# Tuning a helical minibinder against a gamma-glutamylcyclotransferase family protein

An arginine on a surface loop is the landmark of this site on a gamma-glutamylcyclotransferase family protein from Bradyrhizobium. The site also includes a loop phenylalanine, a leucine-lined patch and a helix rich in positive charge. Our starting point is a 93-residue helical minibinder. All structures and binding changes here are a computational model's predictions, not experimental observations.

Target sequence: MRSMMHRVFVYGTLKSGLFNHRLLGGCEFFGGAVTVPTYKMIETGFPVILPDPEGKPLAGEIYTVDDETLARLDQLEREGSSYDRELIDVTLALAAGERLPTKAFIYVGREDRFGKAFARGPLYETVNERGELDWKVGA

Starting binder: GYLELLDKLYEEAEKMNPFVQRDLFILTYFGRVYEIPDGTIEEDDVEELLGDIDQIFRDHDRAINADVRRYLRELRRFLERELRRQRRRNRRR

Folding the sequences together gives this model.
Amino acid sequence: MRSMMHRVFVYGTLKSGLFNHRLLGGCEFFGGAVTVPTYKMIETGFPVILPDPEGKPLAGEIYTVDDETLARLDQLEREGSSYDRELIDVTLALAAGERLPTKAFIYVGREDRFGKAFARGPLYETVNERGELDWKVGA
Amino acid sequence: GYLELLDKLYEEAEKMNPFVQRDLFILTYFGRVYEIPDGTIEEDDVEELLGDIDQIFRDHDRAINADVRRYLRELRRFLERELRRQRRRNRRR
Repeated sequence: MRSMMHRVFVYGTLKSGLFNHRLLGGCEFFGGAVTVPTYKMIETGFPVILPDPEGKPLAGEIYTVDDETLARLDQLEREGSSYDRELIDVTLALAAGERLPTKAFIYVGREDRFGKAFARGPLYETVNERGELDWKVGA
Repeated sequence: GYLELLDKLYEEAEKMNPFVQRDLFILTYFGRVYEIPDGTIEEDDVEELLGDIDQIFRDHDRAINADVRRYLRELRRFLERELRRQRRRNRRR
């Protein structure tokens, strides 16, 4: 049985240059992207997001991963417990300013785990020049 | 004290593999949240933190060092006392 390949949108410690990026070692970088859905974010040593219609899109990176790597990411994120893996619409940023719609998995915090934390705040609100949430270490 | 234990656990977590690190960051984050601003922790929240500690021992026993194990045991003892305090408070209501 051939392994399936999946697109995963990362917005936190898995991004290039950050601490956990090595878990994506050997995976193909598909491109920089921005989410179509909007979110709010807090920082706990790593970013956590919840859906928020009045929030902001996320800036991040898409990697192509196989089933084994996807399972390792599910384990890291404690999928089904702390986070849910969801398929979302994203806009891929290409060379020369070209943009393409595509789909990617994202790890979103669970309300029943993180809702109290978001209620207490403070929210992480650092955005890039396009108004997209762009998590940076030490921001 | 309690906050010092959380600080020590966080510092150790920064040096550890990603799977242990995530669990310890979540534990220490929620440990701090319930102390700010006034110790608004509820019985269910204490039970959740105790469960998080138990899960770390179940999943990462071979990956955590003696210092982390000691800090976790100290944190567990603190939370067990807090759980008893919360249960007494709730019975009086």

The binder's second helix lies across the site, while acidic residues on its third helix pair with the target's Arg78, Arg113 and Lys116. Each round mutates the baseline, meaning the best design so far, and is compared with it.

## Round 1: Y29R and Q55S

Under Y29R and Q55S, interaction with the target is predicted to be disfavoured. The binder's Tyr29, on helix 2, rests against target Ile42, Thr44 and Ala117. Arginine keeps only Thr44 of these and adds a hydrogen bond to the backbone of target Gly121. On helix 3, the short Ser55 loses glutamine's hydrogen bond and packing with target Arg78. Either loss could be responsible, and we keep the starting design.

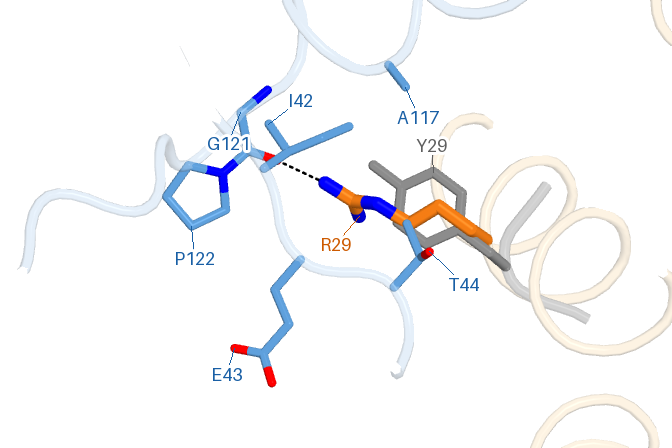
Y29R near target Ile42, Thr44, Ala117 and Gly121, with the old side chain gray, the new one orange and target residues blue. In every panel, a dashed line is a polar contact in that particular model; a bond that most other predictions lack is treated as absent in the text.

## Round 2: F25D and I26T

The binder bearing F25D and I26T outperforms the baseline in the prediction. Both positions are on helix 2, facing target Phe46. Asp25 still touches that ring but gives up phenylalanine's contact with target Gly45, while Thr26 only grazes target Phe46 and Arg113. Reduced packing does not explain a gain, though added negative charge may suit this basic site. Both mutations enter the baseline.

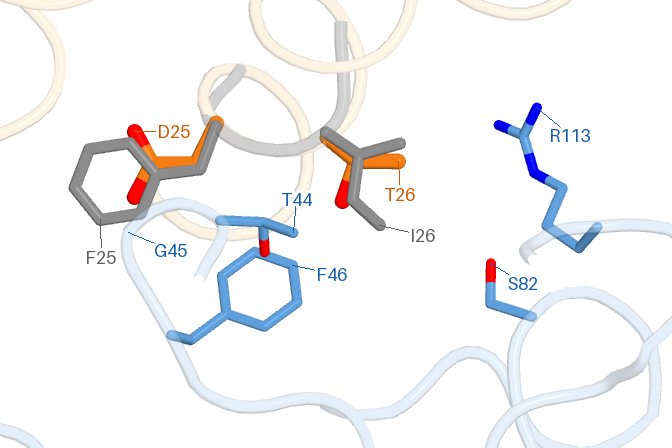
F25D and I26T beside target Gly45, Phe46 and Arg113.

## Round 3: Q55E

Modelling Q55E suggests essentially unchanged binding. Glutamate preserves the binder's packing against target Arg78 and adds a salt bridge to it. That arginine already has acidic partners in the binder, so another may add little. Gln55 stays.

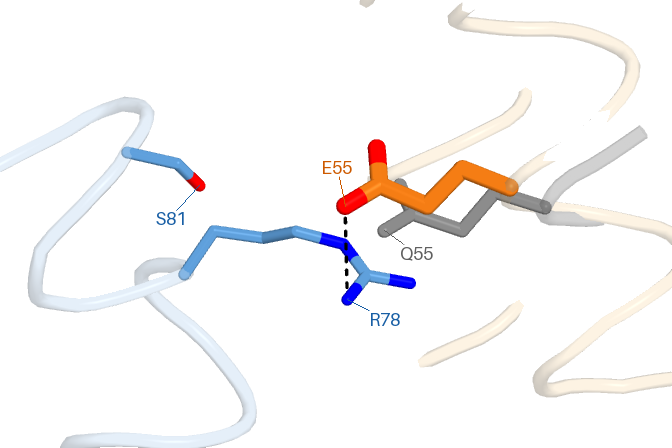
Q55E near target Arg78 and Ser81.

## Round 4: F19Y, R32F and D52A

The binder with F19Y, R32F and D52A is predicted to fall far below the baseline. The model cannot place it reliably, so we can only examine what was there before. On helix 2, Phe19 nestles against target Leu23, Gln75 and Leu76, and Arg32 brushes target Arg120. On helix 3, Asp52 forms a salt bridge with target Arg113. A hydroxyl in the greasy patch or the loss of that bridge could each be costly. We keep none of these mutations.

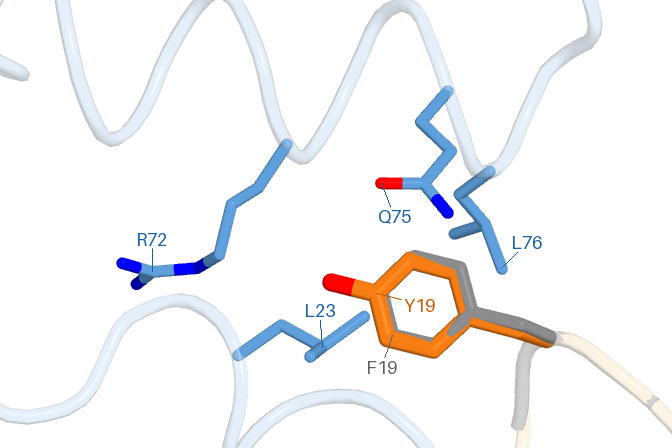
F19Y laid onto the earlier design's pose, near target Leu23, Arg72, Gln75 and Leu76.

## Round 5: Q86E

The Q86E variant should, by the model's estimate, bind about as well as the baseline. Position 86 is on the binder's fourth helix, and neither side chain makes lasting contact with the target. The baseline is unchanged.

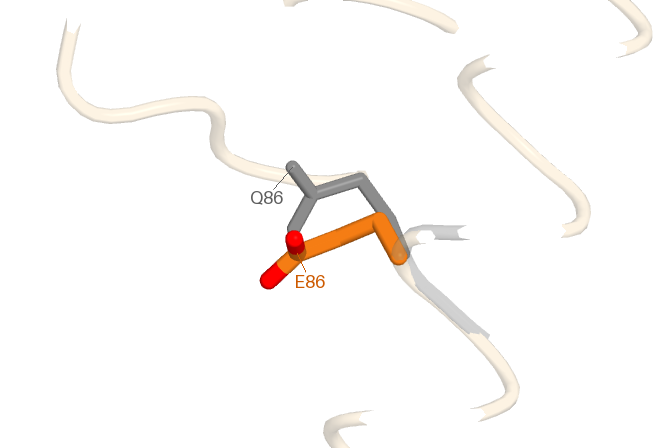
Q86E, with the old binder laid onto the new pose and no target residue close enough to draw.

## Round 6: D23N, Y29V and F30R

If we introduce D23N, Y29V and F30R, we expect much looser binding. The binder adopts a different pose, and Asn23 has no counterpart to aspartate's salt bridge with target Arg78. Position 29 leaves target Thr44 and Ala117 for Gln75. Where Phe30 lay against target Arg113 and Phe114, Arg30 instead skims the target's Phe19, Asn20 and Leu23. With so much of helix 2 altered, we cannot single out a cause, and we discard the variant.

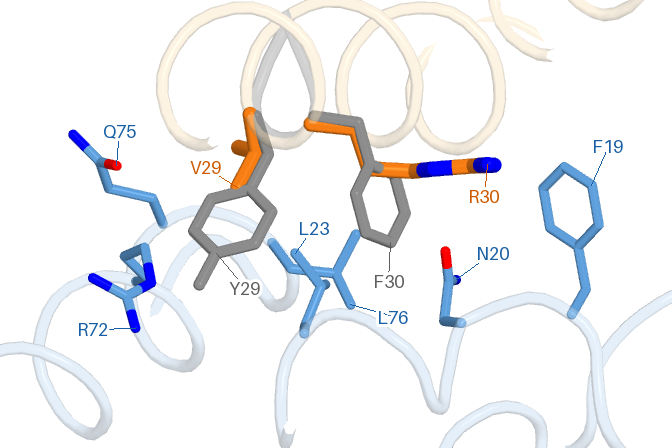
Y29V and F30R, with the old binder laid onto the new pose, near target Phe19, Asn20, Leu23 and Gln75.

## Round 7: R22K

Under R22K, the predicted interaction is largely unaffected. Like arginine, lysine at this helix 2 position lies against target Phe46 and Leu76 and forms a salt bridge with target Glu77. A long chain with a positive tip seems to be enough. The binder retains Arg22.

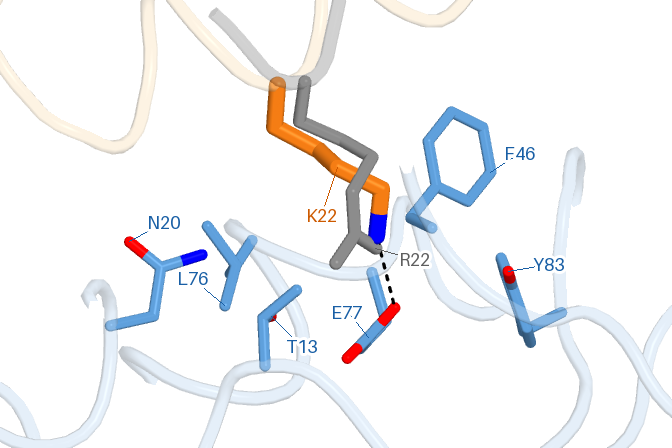
R22K among target Thr13, Phe46, Leu76 and Glu77.

## Round 8: D25E, E35R and Q86E

The binder bearing D25E, E35R and Q86E is computed to outperform the baseline. Glu25 touches target Phe46, as aspartate did. In the loop after helix 2, Glu35 had packing and a salt bridge with target Arg120, whereas Arg35 hardly reaches it. Glu86 remains away from the target and was neutral alone in round 5. The contacts offer no clear reason for the gain, and all three mutations go forward together.

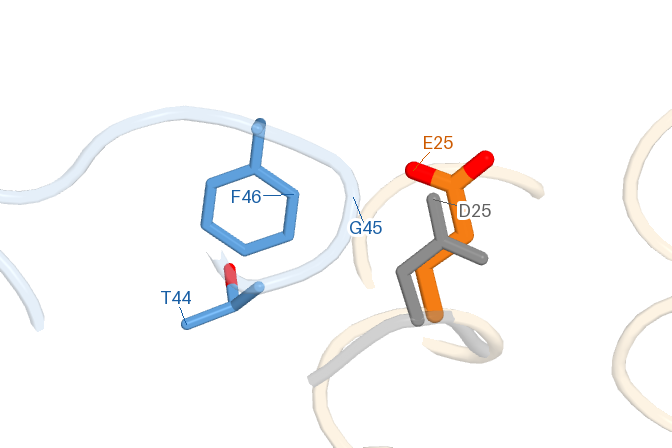
D25E beside target Thr44, Gly45 and Phe46.

## Round 9: F19R and D45Q

Modelling F19R with D45Q suggests far poorer binding, and no trustworthy pose emerges. The mutations put a charge where the binder's ring met target Leu23, Gln75 and Leu76, and remove the helix 3 charge that paired with target Lys116. As in round 4, the pose becomes uncertain when the binder's Phe19 is replaced, but again other changes accompany it. The baseline stands.

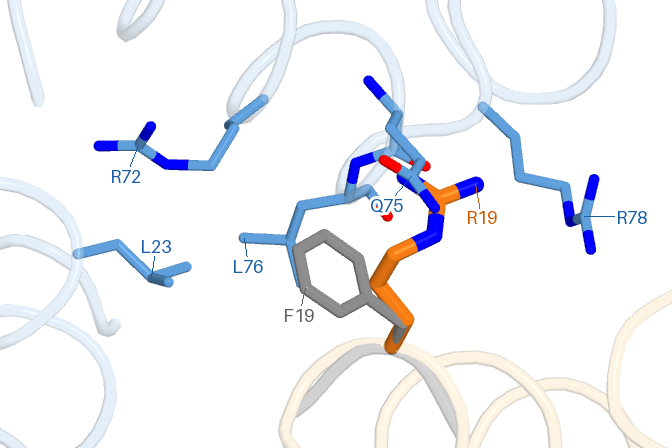
F19R laid onto the earlier design's pose, near target Leu23, Gln75 and Leu76.

## Round 10: P18T, Y29E and D44E

The binder with P18T, Y29E and D44E is predicted to underperform the baseline by a wide margin. Thr18, at the start of helix 2, keeps proline's contact with target Leu23 and adds a hydrogen bond to the target's Arg22. The binder's own Arg22 switches its hydrogen bond from target Thr13 to Tyr83. Glu29 holds target Thr44 but loses Ala117, and on helix 3, Glu44 loses aspartate's faint contact with target Lys116.

Trading the ring at 29 for a charge is a plausible cause, though losing proline's rigidity could also matter. Nothing is carried forward.

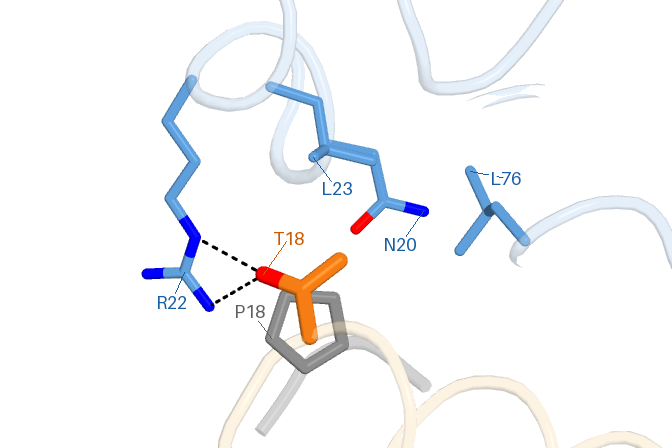
P18T near target Asn20, Arg22, Leu23 and Leu76.

## Round 11: D45F

The D45F variant is expected to bind less tightly than the baseline. The binder's Asp45 forms a salt bridge with target Lys116, and phenylalanine finds no stable contact in its place. This lone mutation suggests that the charge pair is useful, so Asp45 stays.

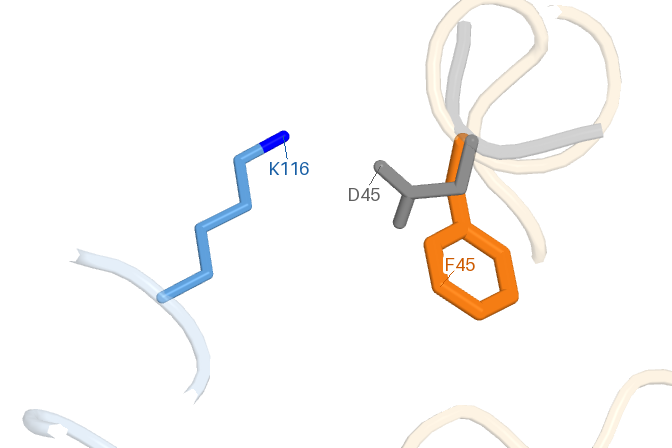
D45F near target Lys116.

## Round 12: F30L

If we introduce F30L, the model predicts tighter binding. Leucine keeps the contacts with target Arg113 and Phe114, and its neighbours on helix 2 gain packing: Thr26 with target Phe114, Tyr29 with target Ile42 and Val33 with target Lys116. The smaller hydrophobic side chain probably lets the helix settle more snugly. Leu30 joins the baseline.

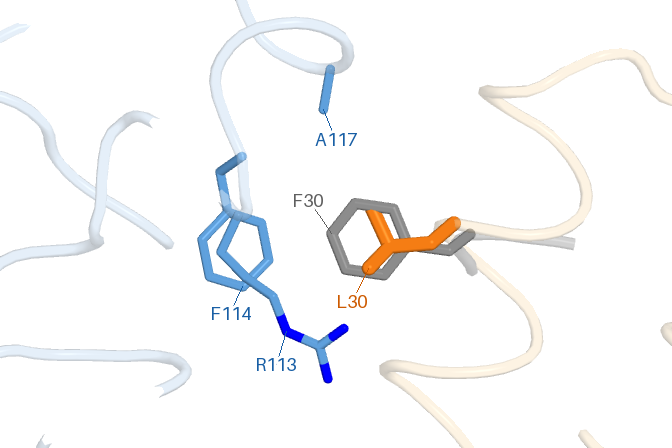
F30L against target Arg113, Phe114 and Ala117.

## Round 13: E25A

Under E25A, the computed interaction stays about the same. Alanine still touches target Phe46, so the binder appears to need neither length nor charge here. That also cautions against crediting the acid at 25 for the gains in rounds 2 and 8. We keep Glu25.

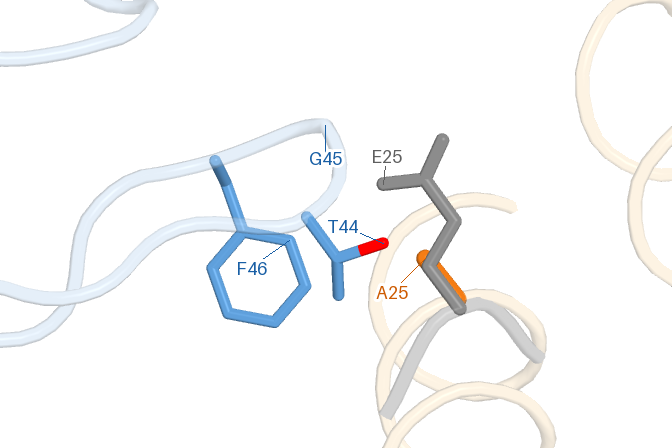
E25A beside target Thr44, Gly45 and Phe46.

## Round 14: R32D

The binder bearing R32D is predicted to outperform the baseline. Arg32 had no settled partner, whereas Asp32 forms a salt bridge with target Arg120. The binder's Tyr34 gains a hydrogen bond to the backbone of target Arg113, and its Arg35 no longer sits near the like charge of Arg120. Better charge matching seems to outweigh the loss of Thr26's packing on target Phe114 and Val33's backbone hydrogen bond to Arg120. We adopt Asp32.

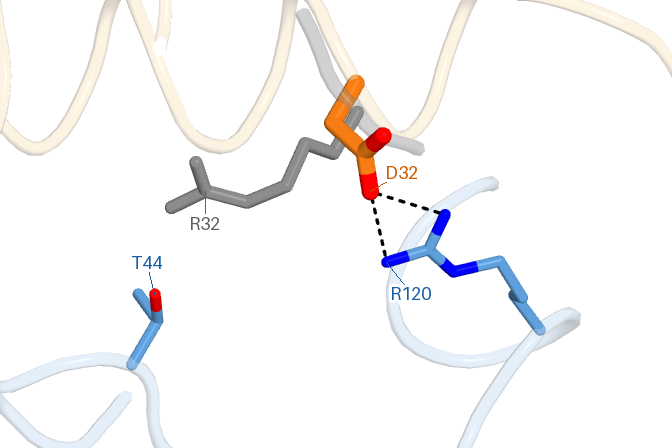
R32D near target Thr44 and Arg120.

## Round 15: Y29F

Modelling Y29F suggests little change in binding. Phenylalanine covers target Ile42, Thr44 and Ala117 just as tyrosine does, implying that the ring provides the contact and the hydroxyl is dispensable. The binder keeps Tyr29.

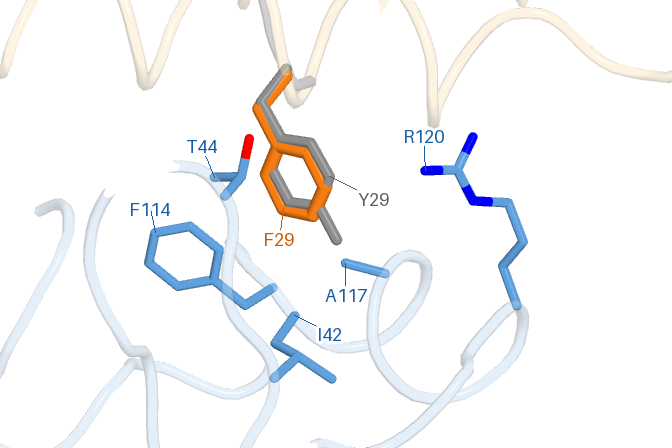
Y29F among target Ile42, Thr44 and Ala117.

## Round 16: D23N

The binder with D23N falls far short of the baseline in the prediction. Asparagine has nearly the shape of aspartate but no charge, and the salt bridge to target Arg78 becomes a hydrogen bond. On helix 3, Gln55 also loses its packing on Arg78, and Asp59 loses its salt bridge. Asp23 therefore seems to hold the arginine where other binder residues can reach it, and this mutation may account for much of the drop in round 6. Asp23 stays.

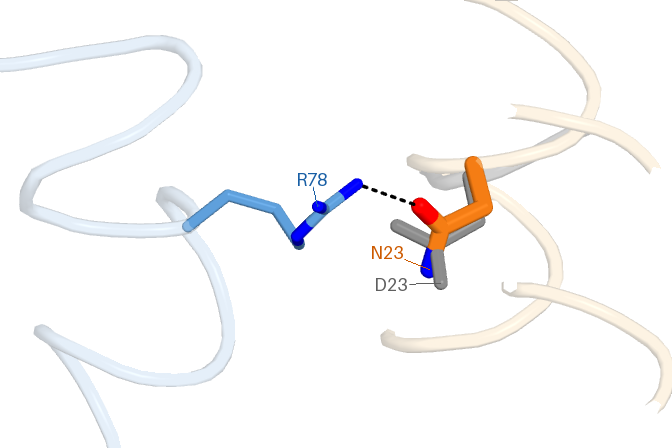
D23N beside target Arg78.

## Round 17: Q55R

The Q55R variant is expected to bind about as well as the baseline. Arginine still lies against target Arg78, despite bringing positive charge close to it and to target Arg113. Since glutamine, glutamate and arginine all perform alike, packing from a long side chain may matter more here than charge. The baseline keeps Gln55.

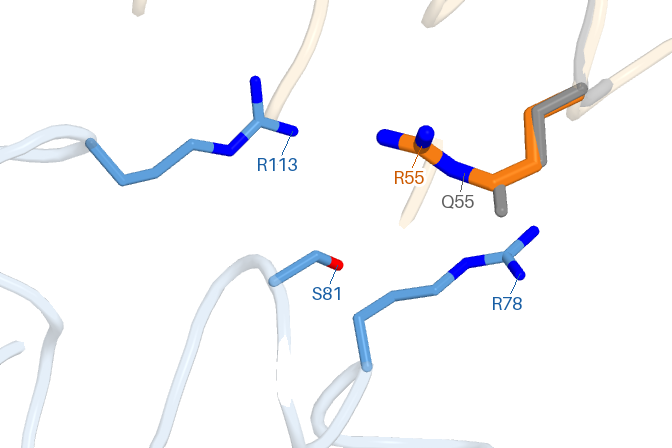
Q55R near target Arg78, Ser81 and Arg113.

## The best design and the target's preferences

The best design is the one from round 14, carrying F25E, I26T, F30L, R32D, E35R and Q86E. It is predicted to bind far better than the starting design, with a confidently modelled interface.

Final binder: GYLELLDKLYEEAEKMNPFVQRDLETLTYLGDVYRIPDGTIEEDDVEELLGDIDQIFRDHDRAINADVRRYLRELRRFLERELRRERRRNRRR

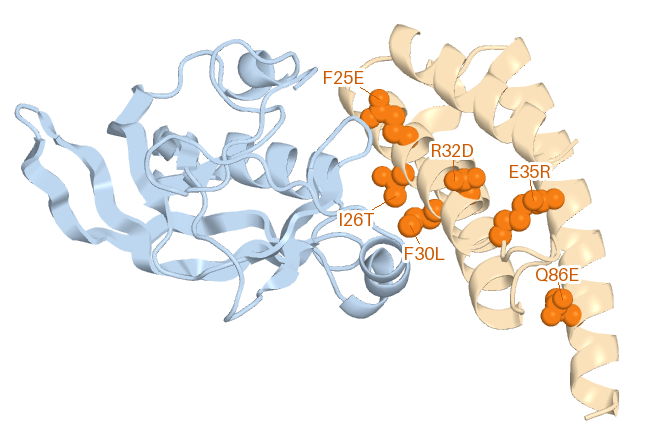
The final complex, with the target pale blue, the binder pale orange and side chains that differ from the start as orange spheres.

The predictions favour acidic binder residues facing the target's positive charges. The strongest case is Asp23 against target Arg78, followed by Asp45 against Lys116 and Asp32 against Arg120. The binder's Glu42, Glu48, Asp52 and Asp59 add salt bridges that were never tested individually. At binder position 22, either arginine or lysine suits the acidic target Glu77.

For packing, the predictions favour leucine over phenylalanine at binder position 30, against target Arg113 and Phe114. They accept either tyrosine or phenylalanine at 29, over target Ile42, Thr44 and Ala117. The binder's Phe19 looks worth keeping against target Leu23 and Leu76, although the evidence for it, like that for needing a ring at 29, comes from combined mutations. Positions 25 and 55 tolerate varied side chains.

The predictions argue against removing the charge at 23 or 45 and against placing arginine at 32. More tentatively, they disfavour replacing the hydrophobic side chains at 19, 29 and 30 with charged ones.